The starting design was a helical minibinder of 91 residues, set against a plasmid stabilization system protein from Methanoregulaceae.

Target sequence: MYQIRLSRRAEKDLAAIPREHRIHIEQRLEEFAAHPEARHDVVKVRDSPKVAPRYRMRIGEYRATFFIFRDILLIEIITIGKKKNFDY

Starting binder sequence: SRRQRERQKQKAKRRMKRNLPVTHAIYKAFPDYFNAIAQQMLKAVGGGGLSDDELLDIYEDVTDLFKTIFSTSEKLRADPKYQAAVASARQ

Here is the predicted structure of the unmutated complex.
């Protein structure tokens, strides 16, 4: 089972989000960490390098960006923000 | 709030000084990996106009992440480049 870790930026991002949305975001991230093989709204960010691929998850109006380190079972959350803060 | 910025800069300098030898050695031994992670964190936050505190947070996040990866990954800890870098940092 993957461990979720919030970067310092992601902690600040999450603290600025209203509580009900924070709870939903945290629940969706924990569901992904527990069952990454299940269907989730996760894509690899275009042109991110193979050595450090970056992923993005859609959670309602929010997006979470993160690294996945499979050999150590770690998900490092980089940012959490609304759709307008992310390019497609 | 000039005094607040100076106190934050002083705190940041002490944090960097404590981490510098290990971070510098690992960065030198794995520069492409370090740069890729740092660039992807910068891209995720949007890049431009970051404050000194935001840049320090990214630097600390990258260094903490590297420490976690190398302390946990048996494969990377066994890499001769890592072992040489740690030995060099202890001199």

Binder helices 3 and 4 lay across the target's strands, where Ile37, Met41, Ala44, Leu65 and Ile69 covered a hydrophobic patch formed by target Phe67, Phe69 and Ile78. Acidic residues on helix 4 faced Arg8 and Lys12 on a target helix. None of these binders was made or assayed, and all structures and binding effects are predictions. Each trial was compared with the reference, meaning the best design up to that point.

## Trial 1: positions 61 and 64

Swapping Asp61 to Leu and Asp64 to Glu brought a decline in predicted binding. On helix 4, Glu64 preserved a salt bridge to target Arg8, but Leu61 lost the aspartate's bonds to that arginine's side chain and backbone. Removing this polar anchor was the likelier cause.

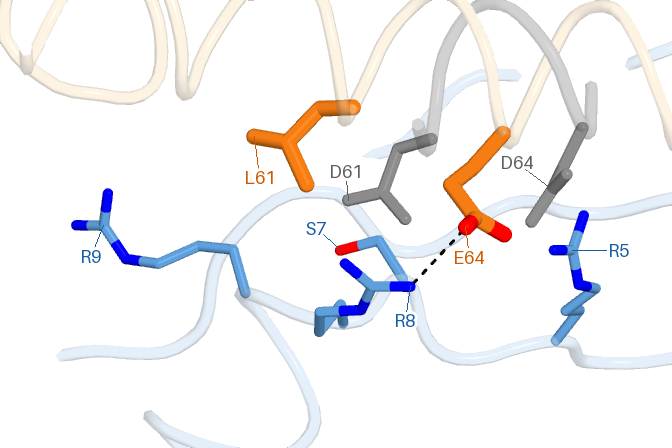
Asp61 to Leu and Asp64 to Glu, with old side chains gray, new ones orange, and target Ser7, Arg8 and Arg9 blue. Throughout, dashed lines are the polar contacts of just the one model drawn; the text goes by what most predictions agree on, which may be fewer bonds.

## Trial 2: positions 36 and 65

After Ala36 to Phe and Leu65 to Asn, modelled binding moved sharply downward. Phe36 on helix 3 gained packing against target Pro49 and Ala52. Asn65 hydrogen-bonded to target Glu76 but gave up leucine's contact with Phe67, suggesting that a small polar group suited the aromatic patch poorly.

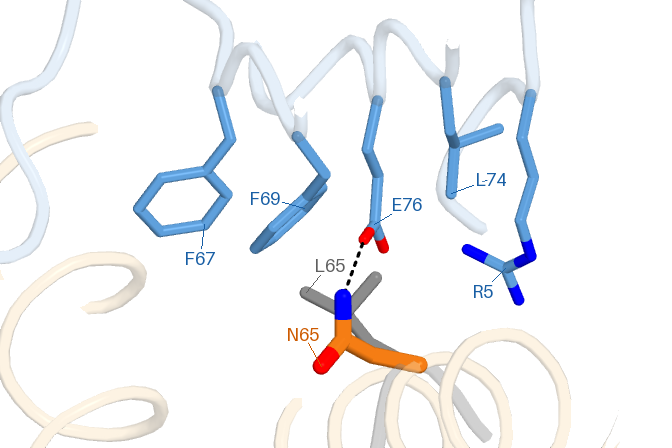
Leu65 to Asn beside target Phe67, Phe69 and Glu76.

## Trial 3: positions 36, 40 and 61

For Ala36 to Tyr, Gln40 to Glu and Asp61 to Gln, the prediction was worse binding. Tyr36 reached target Pro49 and Val51, and Glu40 formed a salt bridge with target Arg54. Neutral Gln61, however, lost the bridge to target Arg8, and binder Met41 and Leu65 left Phe67. These losses may have outweighed the gains.

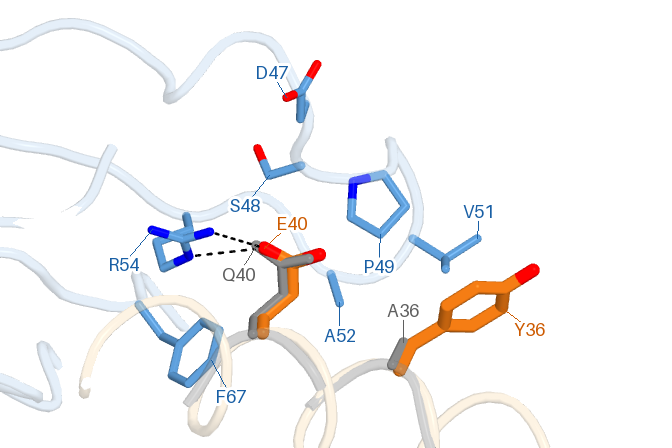
Gln40 to Glu and Ala36 to Tyr near target Pro49, Val51 and Arg54.

## Trial 4: positions 40 and 72

The form carrying Gln40 to Ile and Thr72 to Asp was predicted to perform worse than the reference. Ile40 rested against target Arg54 but could not hydrogen-bond to it as glutamine had, a plausible cost. Asp72 kept the contact with target Ile72, placing a charge beside a nonpolar side chain.

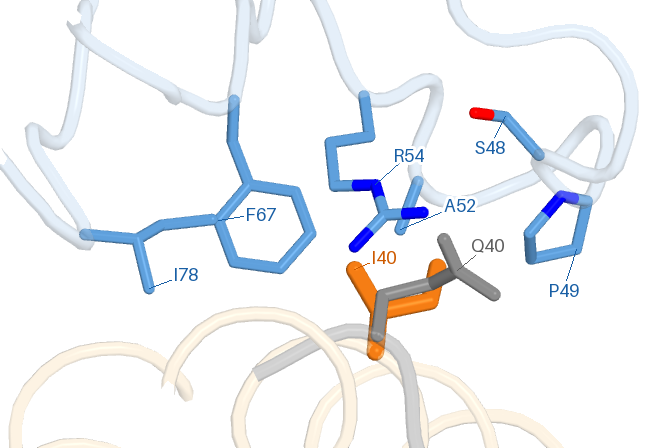
Gln40 to Ile among target Pro49, Ala52, Arg54 and Phe67.

## Trial 5: positions 37 and 44

With Ile37 to Met and Ala44 to Ile, computed binding loosened. Both helix 3 side chains reached further, Met37 to target Phe69 and Ile44 to target Thr65 and Thr79. Yet binder Lys43 now lay near target Arg54, so charge repulsion or crowding may have offset the added packing.

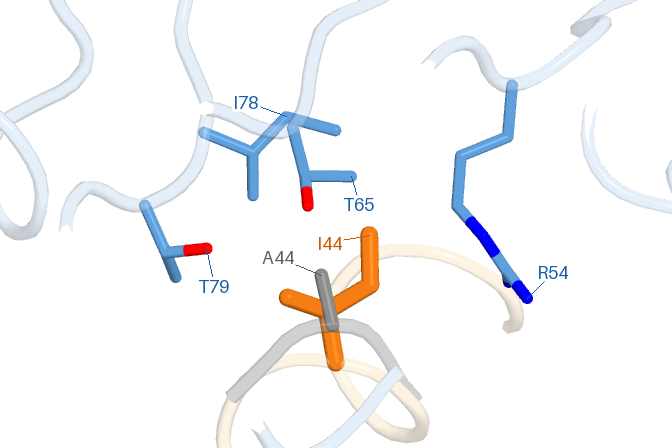
Ala44 to Ile facing target Arg54, Thr65, Ile78 and Thr79.

## Trial 6: positions 41, 60 and 61

Introducing Met41 to Gln, Glu60 to Asn and Asp61 to Ile produced a steep decline in predicted binding. The variant could not be placed reliably on the target. In the reference, Met41 covered target Phe67 and Ile78 and both acids met Arg8, so hydrophobic packing and charge pairing probably suffered together.

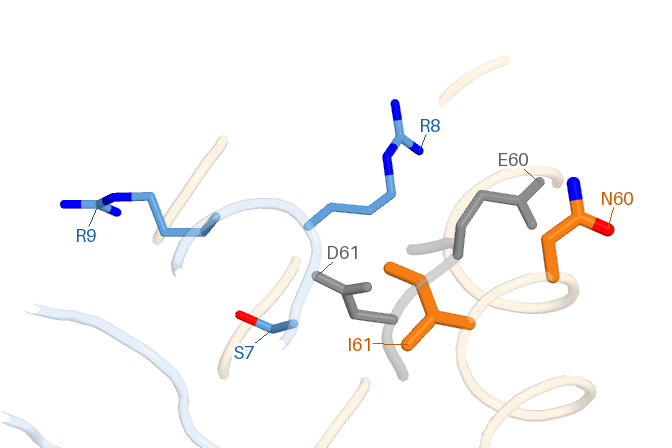
Asp61 to Ile and Glu60 to Asn with target Ser7, Arg8 and Arg9.

## Trial 7: positions 40, 43 and 57

Following Gln40 to Trp, Lys43 to Tyr and Asp57 to Glu, modelled binding fell far below the reference. Trp40 left target Ser48 and Pro49 for Thr65 and Ile78 and lost the hydrogen bond to Arg54, which Tyr43 now leaned against. Glu57 retained the bridge to target Lys12. Aromatic bulk around Arg54 seemed a poor substitute for a polar partner.

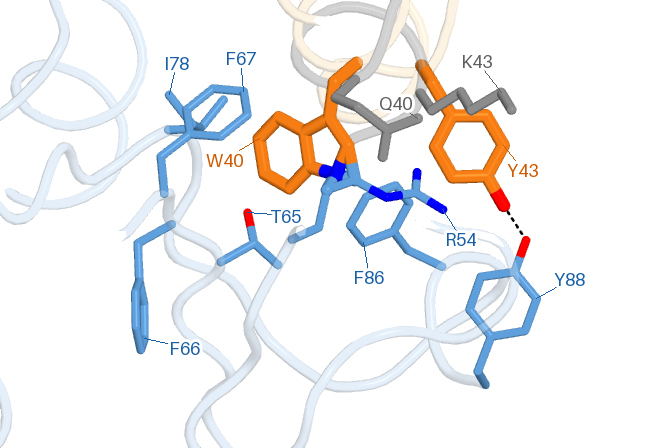
Gln40 to Trp and Lys43 to Tyr near target Arg54, Thr65, Phe67 and Ile78.

## Trial 8: positions 40, 65 and 72

For Gln40 to Glu, Leu65 to Tyr and Thr72 to Asn, the forecast was better binding. Glu40 kept glutamine's packing and added a salt bridge to target Arg54. Tyr65 held target Phe67 and Glu76 but not Phe69, while Asn72 stayed against target Ile72. The new charge pair plausibly helped, even as Asp61 lost its bridge to target Arg8, but no swap was isolated. This variant became the reference.

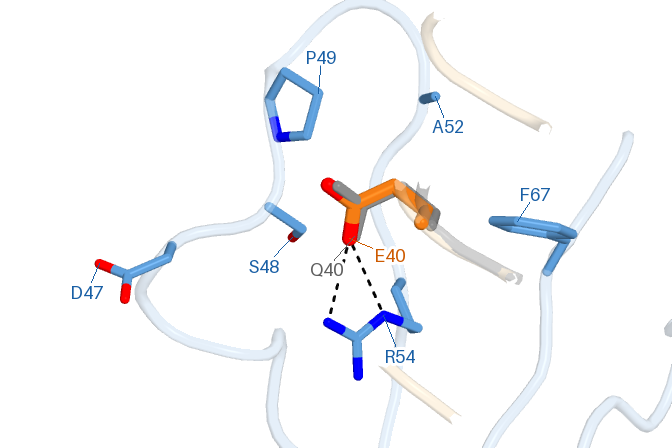
Gln40 to Glu beside target Ser48, Pro49, Arg54 and Phe67.

## Trial 9: positions 40 and 64

The form with Glu40 to Arg and Asp64 to Asn was predicted to bind far worse than the reference. No dependable arrangement of the complex emerged. The old acids had paired with target Arg54 and Arg8, and reversing one charge while neutralizing the other presumably removed both attractions.

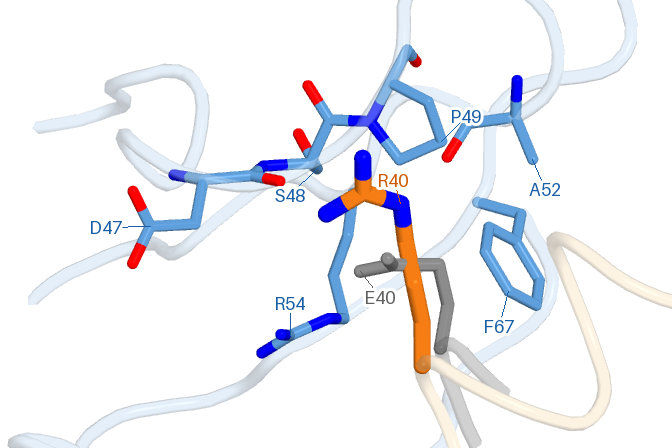
Glu40 to Arg, overlaid on the earlier design's pose, near target Pro49, Arg54 and Phe67.

## Trial 10: positions 33, 40 and 76

With Tyr33 to Gly, Glu40 to Tyr and Leu76 to Phe, computed binding became much looser, and the binder's placement was uncertain. The original residues had met target Val51, Arg54 and Phe69, respectively. Glycine offers no side chain and can destabilize a helix, tyrosine lacks glutamate's charge, and phenylalanine needs more room than leucine; any of these might have contributed.

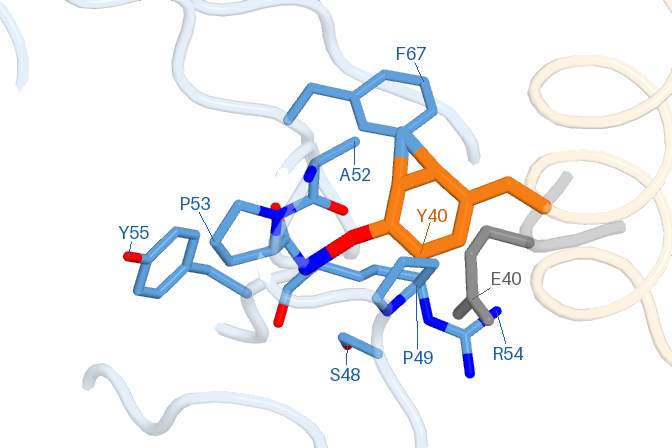
Glu40 to Tyr with target Pro49, Arg54 and Phe67.

## Trial 11: positions 62 and 65

Swapping Val62 to Ala and Tyr65 to Leu brought an improvement in predicted binding. Leu65 regained target Phe69, Asp61 recovered its bridge to target Arg8, and Ala44 settled against target Thr65 and Ile78. Leucine may have fitted the aromatic patch better, though position 62, without a consistent target contact in either form, could have acted indirectly. Both swaps were carried into the new reference.

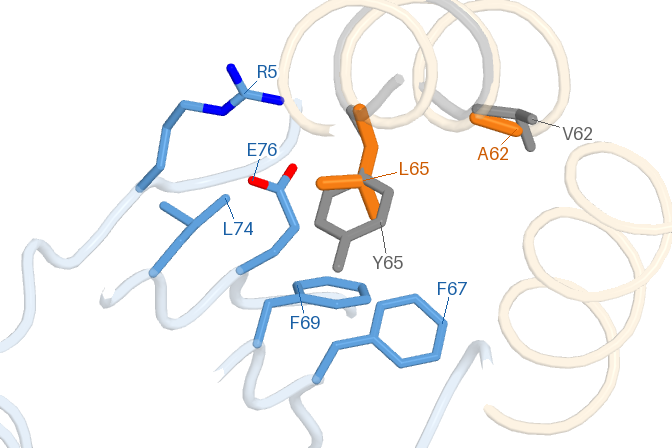
Tyr65 to Leu and Val62 to Ala with target Phe67, Phe69 and Glu76.

## Trial 12: positions 40, 44 and 45

After Glu40 to Leu, Ala44 to Asn and Val45 to Trp, modelled binding dropped steeply. Leu40 touched target Arg54 without pairing with its charge. Despite their greater size, Asn44 lost target Thr65 and Trp45 lost target Thr79, suggesting that this part of helix 3 fitted best with small side chains.

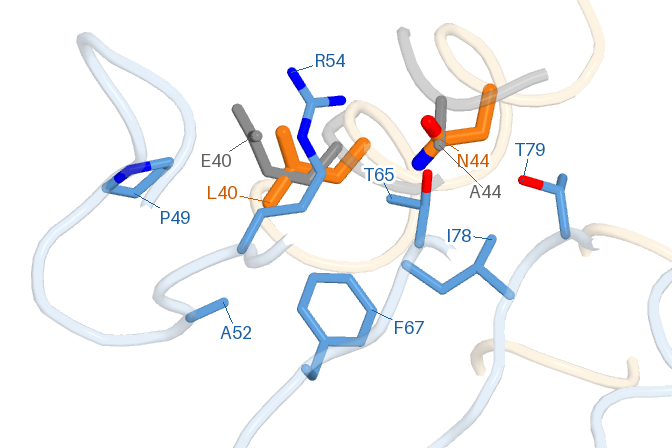
Glu40 to Leu and Ala44 to Asn near target Arg54, Thr65, Phe67 and Ile78.

## Trial 13: positions 40 and 61

For Glu40 to Leu and Asp61 to Trp, the prediction was far worse binding. The new contacts could not be assigned with confidence. Neither replacement carried a charge, so losing the salt bridges to target Arg54 and Arg8 was a likely explanation.

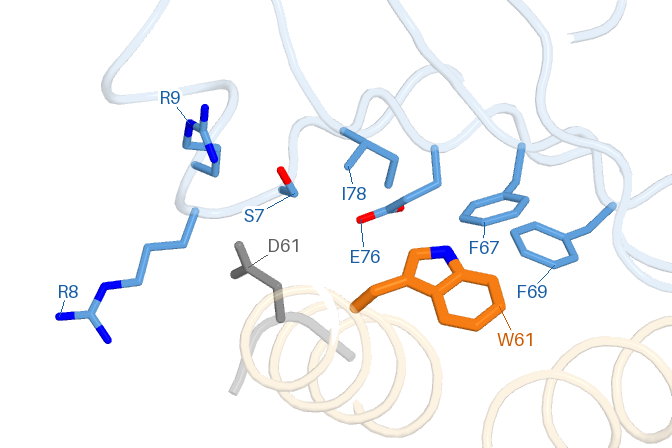
Asp61 to Trp with target Ser7, Arg8, Arg9 and Phe67.

## Trial 14: positions 44, 57 and 73

The form combining Ala44 to Leu, Asp57 to Trp and Ser73 to Tyr fared far worse than the reference in prediction, and had no reliable bound position. Leucine may have crowded target Thr65 and Ile78. The other swaps removed the side chains that had bridged to target Lys12 and hydrogen-bonded to target Asp71.

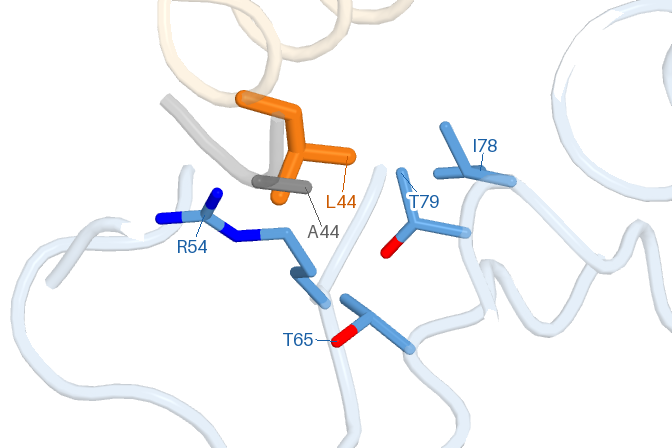
Ala44 to Leu with target Arg54, Thr65, Ile78 and Thr79.

## Trial 15: positions 40 and 68

With Glu40 to Trp and Thr68 to Gln, computed binding loosened greatly. Trp40 spread over target loop residues Pro49, Val51 and Ala52 but forfeited the Arg54 bridge. Gln68 still touched target Arg5, without threonine's hydrogen bond. Broader packing apparently did not repay the polar losses.

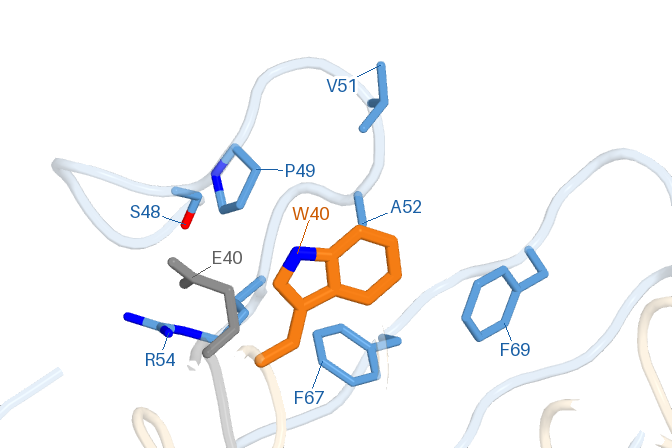
Glu40 to Trp among target Pro49, Val51, Ala52 and Arg54.

## Trial 16: positions 60 and 73

Introducing Glu60 to Leu and Ser73 to Thr gave a large decline in predicted binding. Leu60 lay against target Arg8 without the earlier backbone hydrogen bond or a complementary charge. In the loop after helix 4, Thr73 lost serine's bond to target Asp71 despite keeping a hydroxyl, perhaps because branching altered its orientation. Either swap could have been responsible.

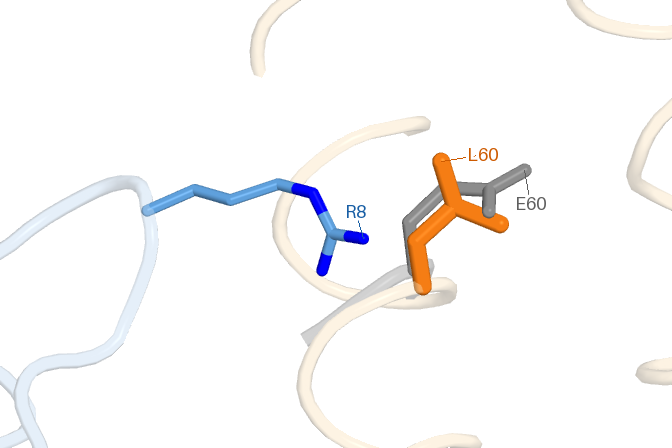
Glu60 to Leu beside target Arg8.

## The resulting design

The best design was that of trial 11, predicted to bind far better than the start. Its net swaps were Gln40 to Glu, Val62 to Ala and Thr72 to Asn.

Final binder sequence: SRRQRERQKQKAKRRMKRNLPVTHAIYKAFPDYFNAIAQEMLKAVGGGGLSDDELLDIYEDATDLFKTIFSNSEKLRADPKYQAAVASARQ

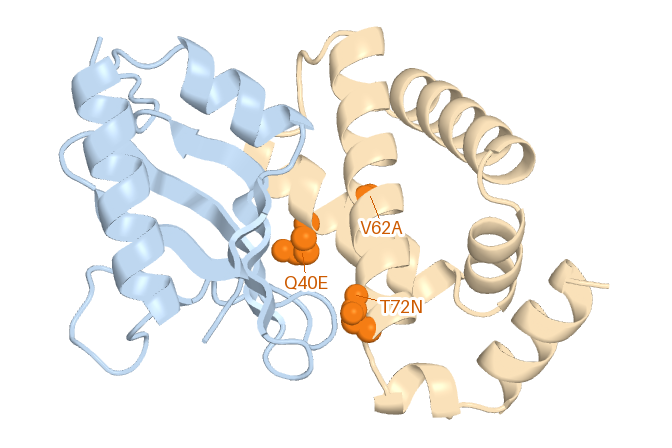
The final complex, with the target pale blue, the binder pale orange, and side chains differing from the start as orange spheres.

The predictions favored a hydrophobic center bordered by acids. Binder Met41, Leu65 and Ile69 covered the target's Phe67, Phe69 and Ile78, with compact Ala44 and Val45 alongside. Binder Glu40 paired with target Arg54, Asp61 and Asp64 with Arg8, and Asp57 with Lys12, while Glu60 also met Arg8. At the edge, the small hydroxyl side chains of binder Thr68 and Ser73 bonded to target Arg5 and Asp71.

Because swaps always came in groups, individual preferences remained inferences. Taken together, the predictions argued against removing the acid at binder position 61, placing a hydrophobic or positive residue at 40, enlarging 44, or putting a small polar residue at 65. They favored matching the target's arginines with negative charge over covering them with extra bulk.